Mutating a nanobody against an anti-sigma factor from an Acidimicrobiia bacterium

Target sequence: MPDAADSEHAVIRLDLPAHPRYVSAARVVAASLGAEAGLSVDELDDLRLGVGELVATLIDGAGPEARLGLAYTTNADAVTVTGAISGSSRHAEPDDLTRRILSAVTDTYELDGGSFSLTKTRGEF

Starting nanobody: QVQLVESGGGLVQPGRSLRLSCAASGYTSNILVMAWYRQAPGKQRELVASINIFGNIEYADSVKGRFTISRDNGKNTVYLQMNSLKPEDTAVYYCNVNNKRYWGQGTQVTVSS

Folding the sequences together gives this model.
Amino acid sequence: MPDAADSEHAVIRLDLPAHPRYVSAARVVAASLGAEAGLSVDELDDLRLGVGELVATLIDGAGPEARLGLAYTTNADAVTVTGAISGSSRHAEPDDLTRRILSAVTDTYELDGGSFSLTKTRGEF
Amino acid sequence: QVQLVESGGGLVQPGRSLRLSCAASGYTSNILVMAWYRQAPGKQRELVASINIFGNIEYADSVKGRFTISRDNGKNTVYLQMNSLKPEDTAVYYCNVNNKRYWGQGTQVTVSS
Repeated sequence: MPDAADSEHAVIRLDLPAHPRYVSAARVVAASLGAEAGLSVDELDDLRLGVGELVATLIDGAGPEARLGLAYTTNADAVTVTGAISGSSRHAEPDDLTRRILSAVTDTYELDGGSFSLTKTRGEF
Repeated sequence: QVQLVESGGGLVQPGRSLRLSCAASGYTSNILVMAWYRQAPGKQRELVASINIFGNIEYADSVKGRFTISRDNGKNTVYLQMNSLKPEDTAVYYCNVNNKRYWGQGTQVTVSS
């Protein structure tokens, strides 16, 4: 059998109420997968902050019945997090401070209406 | 980038059925939720049905028991089976992915004698 030890594609999915009390759960899962992908302490801090900002932006103004779906994908050197709101047609926009934070702490991110994606990649050292 | 193509609309008599489909292409991230909305003339766009990757399904009260949403495993395609159609179901139907702000042209459904 060919050796596939270079990476293992892990997917964790969460179905959460769209409520601020669950933002920390979203951050903790990201950090756990980031550690397995070899992210440094500083990169893990960046990842937690980016996930927190994006999740908070999505749930801002969401109705009480809205749900937040999250999918976490890893490979050997990166974590990608995708999130989407269901049960709400309202779309929050990040303010300038939030945009600056996201640009500083992620390698890439996208936020469009009720969904986001972000990626954080391990540095080479 | 992302493209959504709705199809399957048409003119039908009350009591008949239609099946709508929507293919999402250009999508490189996880599709967590797919949904059908509709907009009748002079009315606001309203949710008809949604389905997420966890199997949670939501229907508008006006379509429960008559409409069924489903998605195709292995394709980024969502379907809406519309049975027992009524004149009040007349609208342009739109699909949506991950609650994004992008809306295609939709597909017209007209239910009349």

The site lay across the target's β-strands and adjoining loops. The nanobody's CDR1 rested on target L70, A71, T82 to A84 and S86, its CDR2 met target R13 to D15, and its CDR3 reached the region around target G114 and S115, including the acidic E93, E110 and D112. Both chains are numbered sequentially, without an antibody numbering scheme, and every mutation was made in the nanobody. All structures and binding effects described here were computed, and none was measured.

The first design carried N30->S in CDR1 and I53->G in CDR2. N30 had rested on target A71 and T82, and I53 on target R13. The pair was predicted to be helpful and became the current lead. S30 only grazed the target and G53 made no lasting contact, while binder L32 gained target G69. The loops may have settled differently, but the contacts do not clearly explain the gain.

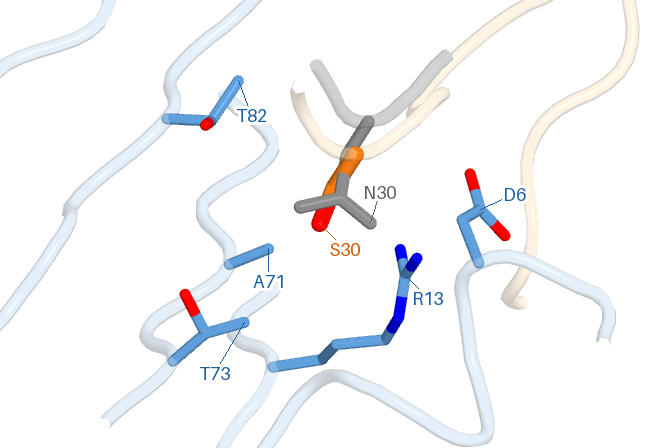
N30->S near target R13, A71, T73 and T82, with the old side chain in gray, the new one in orange and target residues in blue. The close-ups each come from a single predicted structure, whose polar contacts are dashed; the discussion ignores those that don't recur across predictions.

Next came L32->R, N52->G and R101->N. L32 had covered target G69 to A71 and T82 to A84, N52 had brushed target D15, and R101 had formed a salt bridge with target E93 and touched target G113. The combination was predicted to be very harmful, leaving no reliable binding pose. Placing a charge on the largely nonpolar patch under position 32 was a plausible cause, though the other mutations could have contributed.

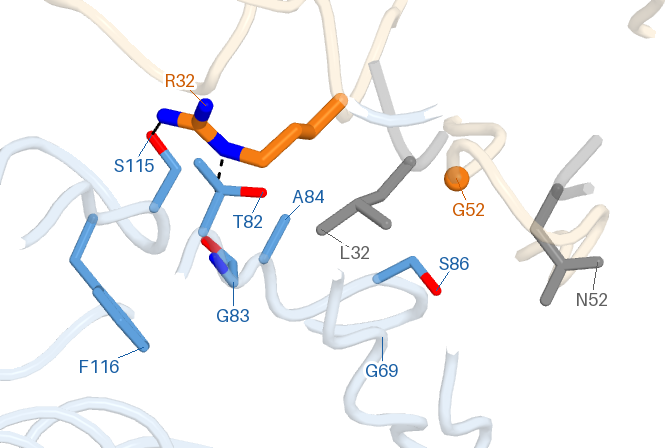
L32->R and N52->G, shown with target G69, T82, G83, A84 and S86.

Another design combined S30->H, L32->E and V33->M, all in CDR1. S30 had skimmed the target around A71 and T73, L32 had lain on its nonpolar patch, and V33 had leaned on target S86. These changes were also predicted to be very harmful, and the complex could not be modelled with confidence. Glutamate is costly to bury without a partner, which made position 32 a suspect again.

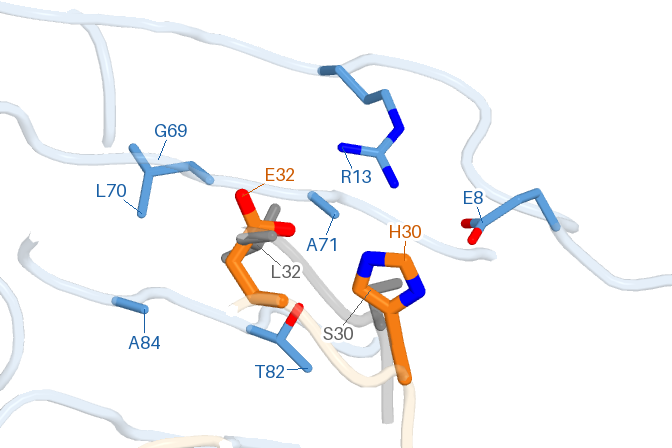
L32->E and S30->H, shown with target R13, G69, L70, A71, T82 and A84.

K100->P, tried alone, replaced a CDR3 lysine that had a salt bridge to target E110 and a hydrogen bond to target S115. The predicted harm was severe, with no dependable pose. Besides removing those contacts, proline restricts the backbone and lacks an amide hydrogen, so it may have distorted the loop.

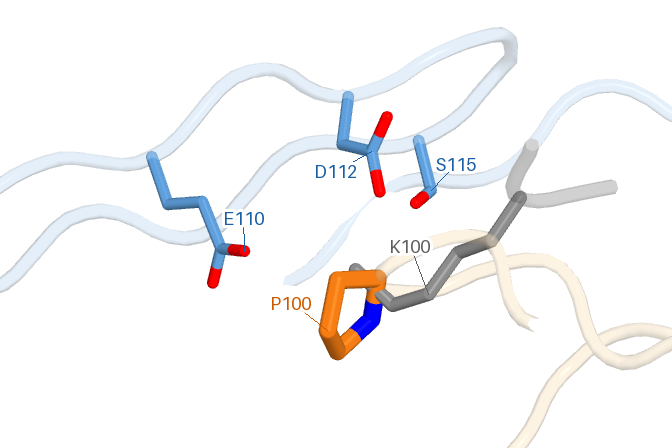
K100->P laid onto the earlier design's pose, beside target E110, D112 and S115.

K100->N replaced the same lysine, the partner of target E110 and S115, with a short neutral amide. It was predicted to be harmless, though no improvement, and was not kept. N100 rested against target D112 and made neither of the old bonds. The lysine's charge therefore seemed dispensable, pointing to the backbone as proline's likely problem.

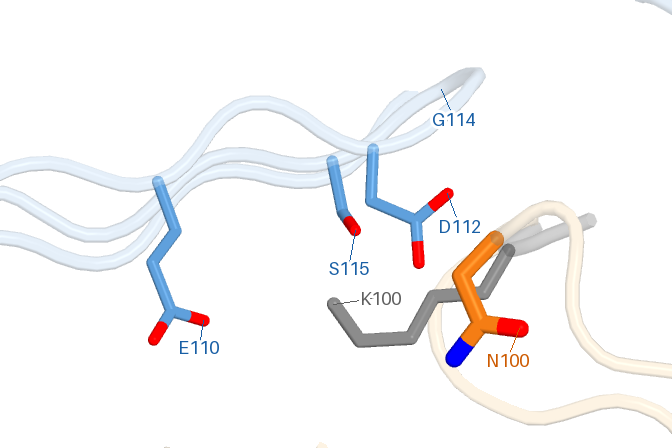
K100->N beside target E110, D112, G114 and S115.

L32->Q, N52->H and N98->T were then made together. L32 had sat on the patch around target G83, N52 had grazed target D15, and N98 had lain on target A84 with a backbone hydrogen bond to target S115. The set was predicted to be highly harmful and gave no trustworthy pose. Even an uncharged polar group may have suited position 32 poorly, although a branched threonine at 98 could also have disturbed CDR3.

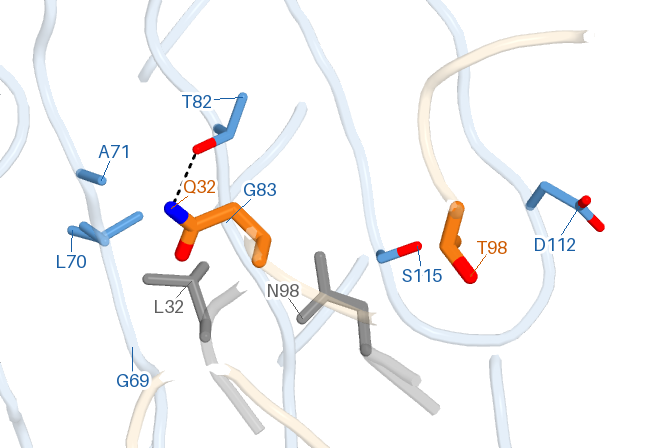
L32->Q and N98->T, shown with target G69 to A71, T82, G83 and S115.

S29->L and N98->F introduced larger hydrophobic residues. S29 had only skimmed target T82, while N98 had contacted target A84 and S115. A strongly harmful effect was predicted, and no convincing complex emerged. A phenyl ring may not have fitted where CDR3 approached the target's backbone, but the leucine's share was unknown.

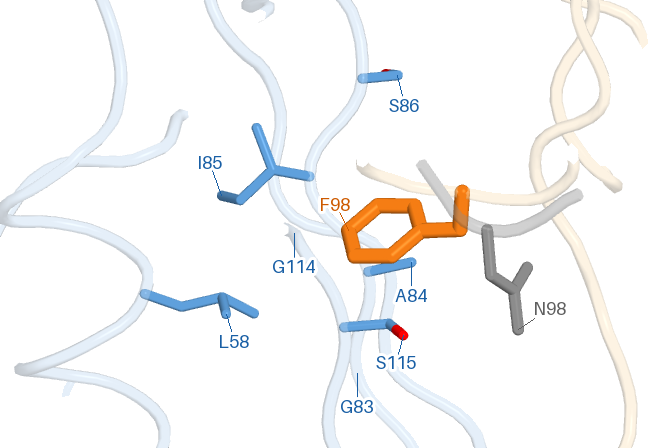
N98->F laid onto the earlier design's pose, near target G83 to S86, G114 and S115.

L32->I changed only the branching of the side chain covering target G69 to A71 and T82 to A84. This was predicted to be helpful, and the design became the current lead. I32 kept nearly the same neighbours, apart from target A71, so added contacts did not explain the gain. Isoleucine may have fitted the shallow surface left by the target's glycines and alanines better, or favored an extended binder backbone.

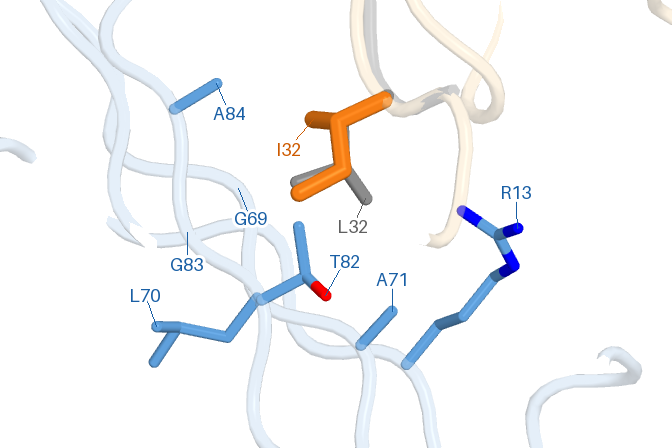
L32->I among target G69, L70, A71, T82, G83 and A84.

On that lead, I32->Q was combined with V33->M and K100->H. I32 had occupied the nonpolar patch, V33 had touched target S86, and K100 now lay against target D112 while bonding to target S115. The result was predicted to be very harmful, without a credible pose. This fitted a need for a hydrophobic residue at 32, though M33 had also appeared in an earlier design that lost its pose.

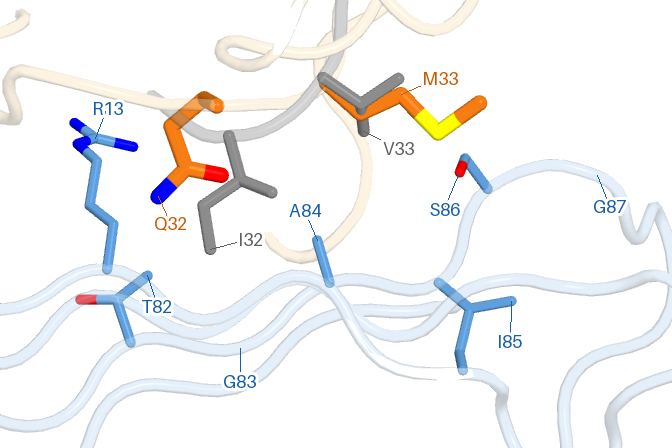
I32->Q and V33->M laid onto the earlier design's pose, near target T82 to G87.

V33->S, N56->R and Y102->F touched all the CDRs. V33 had rested on target S86, N56 had hydrogen-bonded to target D15, and Y102 had no persistent target contact. Together they were predicted to do great harm, and the nanobody could not be placed reliably. Arginine might have paired with target D15, but target R67 was also nearby, and serine removed nonpolar bulk at 33. The cause remained unresolved.

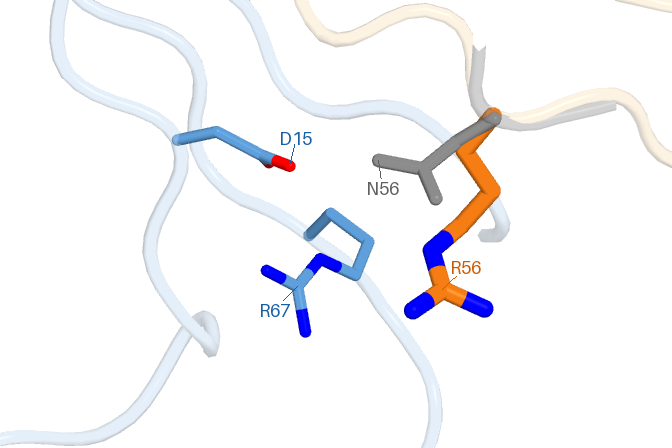
N56->R laid onto the earlier design's pose, with target D15 and R67.

N98->G and R101->N both altered CDR3. N98 had contacted target A84 and S115, while R101 had salt bridges to target E93 and D112, a backbone hydrogen bond to that D112 and contact with target G113. The pair was predicted to be severely harmful, again leaving the pose undetermined. Glycine may have loosened the loop just as the shorter residue at 101 lost its reach to the target.

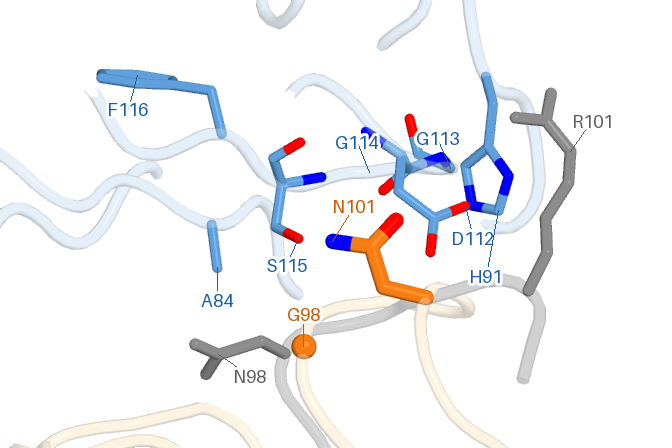
R101->N and N98->G laid onto the earlier design's pose, near target A84 and D112 to F116.

The next design brought together S30->H, K100->N and R101->M. S30 had made only glancing contacts, K100 had met target D112 and S115, and R101 had paired with target E93 and D112. The combination was predicted to be helpful and became the current lead, in a shifted pose. H30 spread across target A71 to T73 and T80 to T82, hydrogen-bonding to the A71 backbone and to T73 and T82. N100 touched target G113, and M101 settled on target T82, S115 and F116. Binder Y27 gained a hydrogen bond to target E8, and binder S29 a backbone bond to target R13, while binder V33 left target S86 and binder N99 lost a backbone-to-backbone bond with target G114.

Histidine offers both a flat ring and polar nitrogens, a plausible match for a threonine-rich surface, and methionine's flexible nonpolar chain may have made up for the lost salt bridges. No single mutation could be credited. The result did suggest that H30's earlier poor showing came from its companions, E32 or M33.

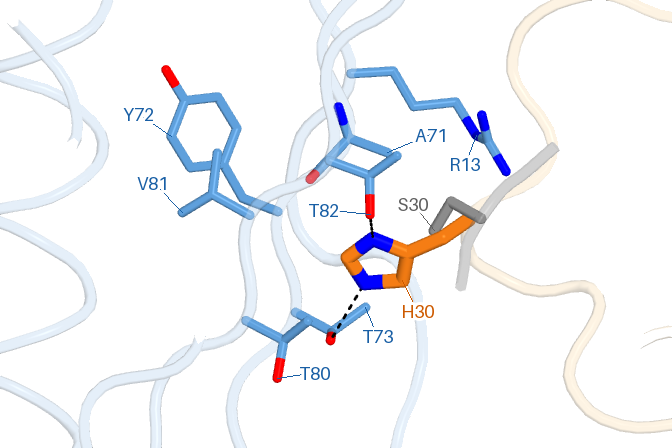
S30->H with target R13, A71, Y72, T73, T80, V81 and T82.

N52->D and E58->I followed. N52 had lain at the edge of target D15, and E58 had hydrogen-bonded to the backbone of target G87. This design was predicted to be harmful. D52 put a negative charge near target D15, and I58 could no longer make the bond, so either may have been responsible. The pose shifted, and binder N99 gained bonds to target S88, H91 and G114 while CDR1 lost those to target E8 and R13.

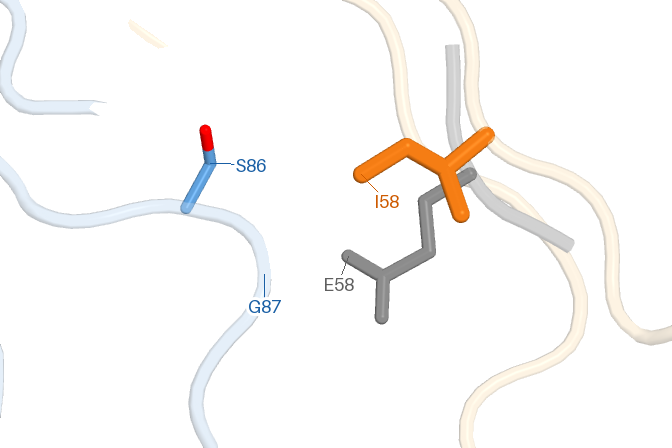
E58->I beside target S86 and G87.

S29->D was tested alone, at a residue whose backbone bonded to target R13. The prediction was that it was harmful. D29 kept that bond, added one to target H9 and touched target V11 and T73, but binder Y27 lost target E8. The new contacts evidently did not pay for the change, perhaps because a carboxylate was unwelcome near the target's acidic N-terminal stretch.

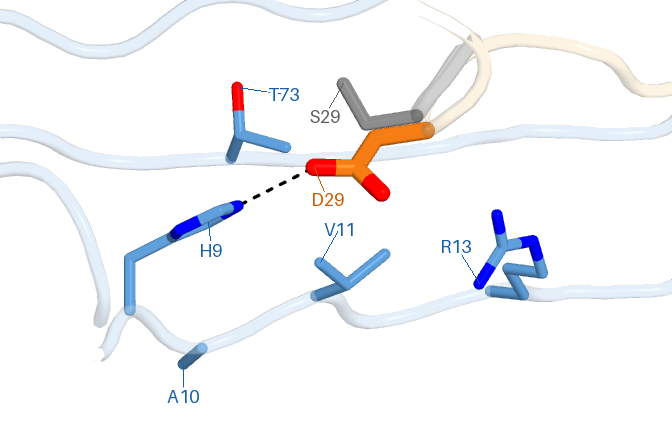
S29->D with target H9, A10, V11, R13 and T73.

S29->D was then joined by V33->I and E58->D. In the current lead, S29 bonded to target R13, V33 just reached target A84, and E58 bonded to target G87. This too was predicted to be harmful. I33 rested on target A84 and S86, D58 only grazed target G87, and D29 again met target H9, V11 and R13 while binder Y27 left target E8. The aspartate at 29 was probably enough to account for the decline.

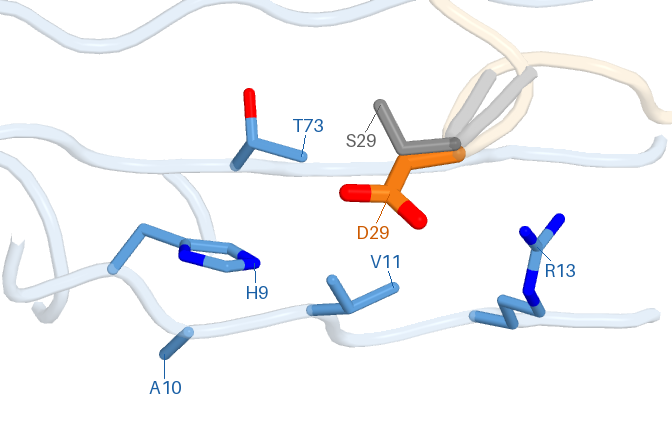
S29->D in the design with V33->I and E58->D, near target H9, V11 and R13.

E58->D alone shortened the side chain that bonded to the backbone of target G87. It was predicted to be harmless but brought no gain, so the current lead stayed. D58 kept the bond, suggesting that either acid could reach when nothing else changed.

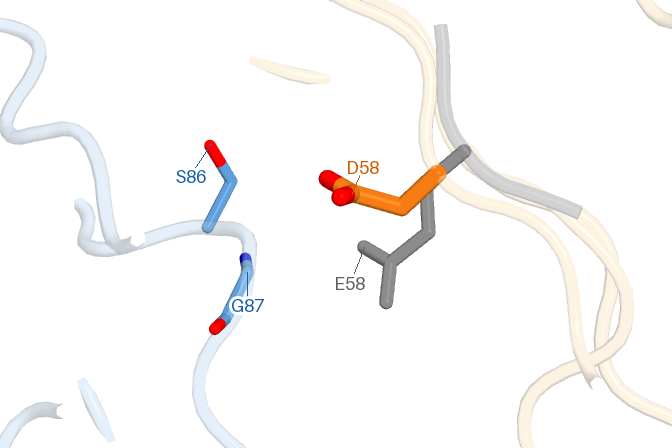
E58->D beside target S86 and G87.

Pairing S29->D with E58->D altered the residues bonded to target R13 and G87, respectively. A harmful effect was predicted. D29 kept its backbone bond and touched target V11, but D58 slipped to a glancing contact and binder Y27 again lost target E8. Position 29 remained the likeliest cause.

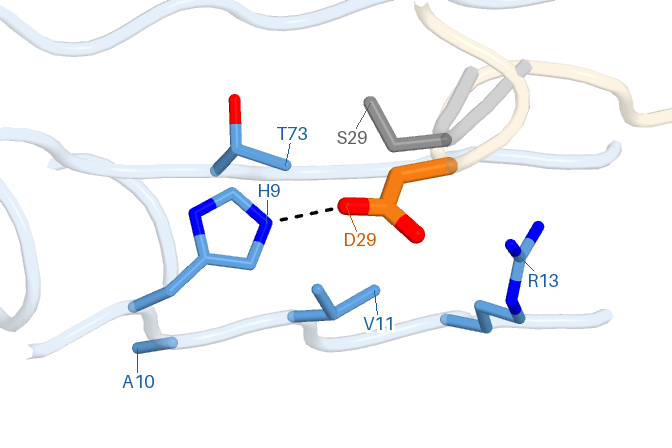
S29->D in the design with E58->D, near target H9, V11 and R13.

V33->I, N56->S and E58->D were also combined. V33 had grazed target A84, while N56 and E58 had hydrogen-bonded to target D15 and G87. The set was predicted to be very harmful. I33 lay on target A84 and S86, but neither S56 nor D58 held its bond, and binder Y27 lost target E8. Shortening both CDR2 side chains may have left that loop poorly anchored.

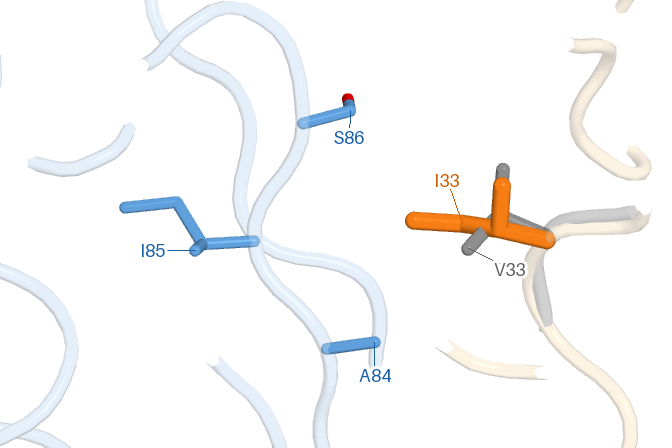
V33->I in the design with N56->S and E58->D, near target A84, I85 and S86.

V33->I and N56->S were tried with E58 intact, again replacing the light touch on target A84 and the bond to target D15. The pair was predicted to be harmless, with no advantage over the current lead. I33 again met target A84 and S86, S56 made no lasting contact, and binder Y27 lost target E8, so that loss was not necessarily costly. E58->D had thus been tolerated alone but was damaging on top of this pair, perhaps because CDR2 could spare one anchor but not both.

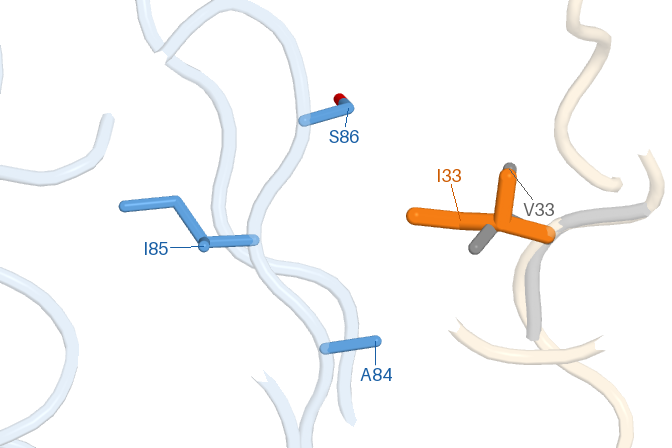
V33->I in the design with N56->S, near target A84, I85 and S86.

The best design overall was the lead reached with S30->H, K100->N and R101->M. It differed from the start by N30->H, L32->I, I53->G, K100->N and R101->M, and was predicted to be far better, with a confidently modelled interface.

Final nanobody: QVQLVESGGGLVQPGRSLRLSCAASGYTSHIIVMAWYRQAPGKQRELVASINGFGNIEYADSVKGRFTISRDNGKNTVYLQMNSLKPEDTAVYYCNVNNNMYWGQGTQVTVSS

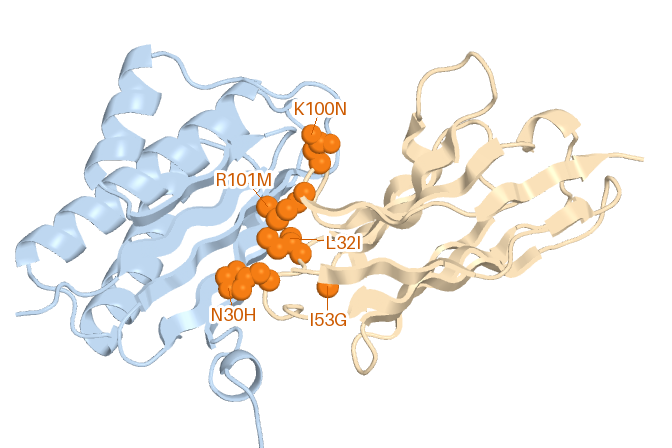
The final complex, with the target in pale blue, the nanobody in pale orange and the side chains that differ from the start as orange spheres.

The predictions favored an interface centred on CDR1, with an aliphatic residue at binder position 32, preferably isoleucine, over target G69 to A71 and T82 to A84. They also favored, as a set, histidine at 30 against target T73 and T82, asparagine at 100, and methionine at 101 on target S115 and F116. The CDR3 salt bridges were not required. Binder S29 and I31 held target R13 through backbone bonds, and binder F54, never varied, covered target R13 to D15. In CDR2, the results supported keeping at least one of N56 and E58, the hydrogen-bond partners of target D15 and G87.

The clearest things to avoid were proline at binder position 100 and aspartate at 29. Polar or charged residues at 32, replacements for N98 and an acid at 52 were also disfavored, though only ever seen alongside other mutations. Changes predicted to be harmless separately could not be assumed harmless together.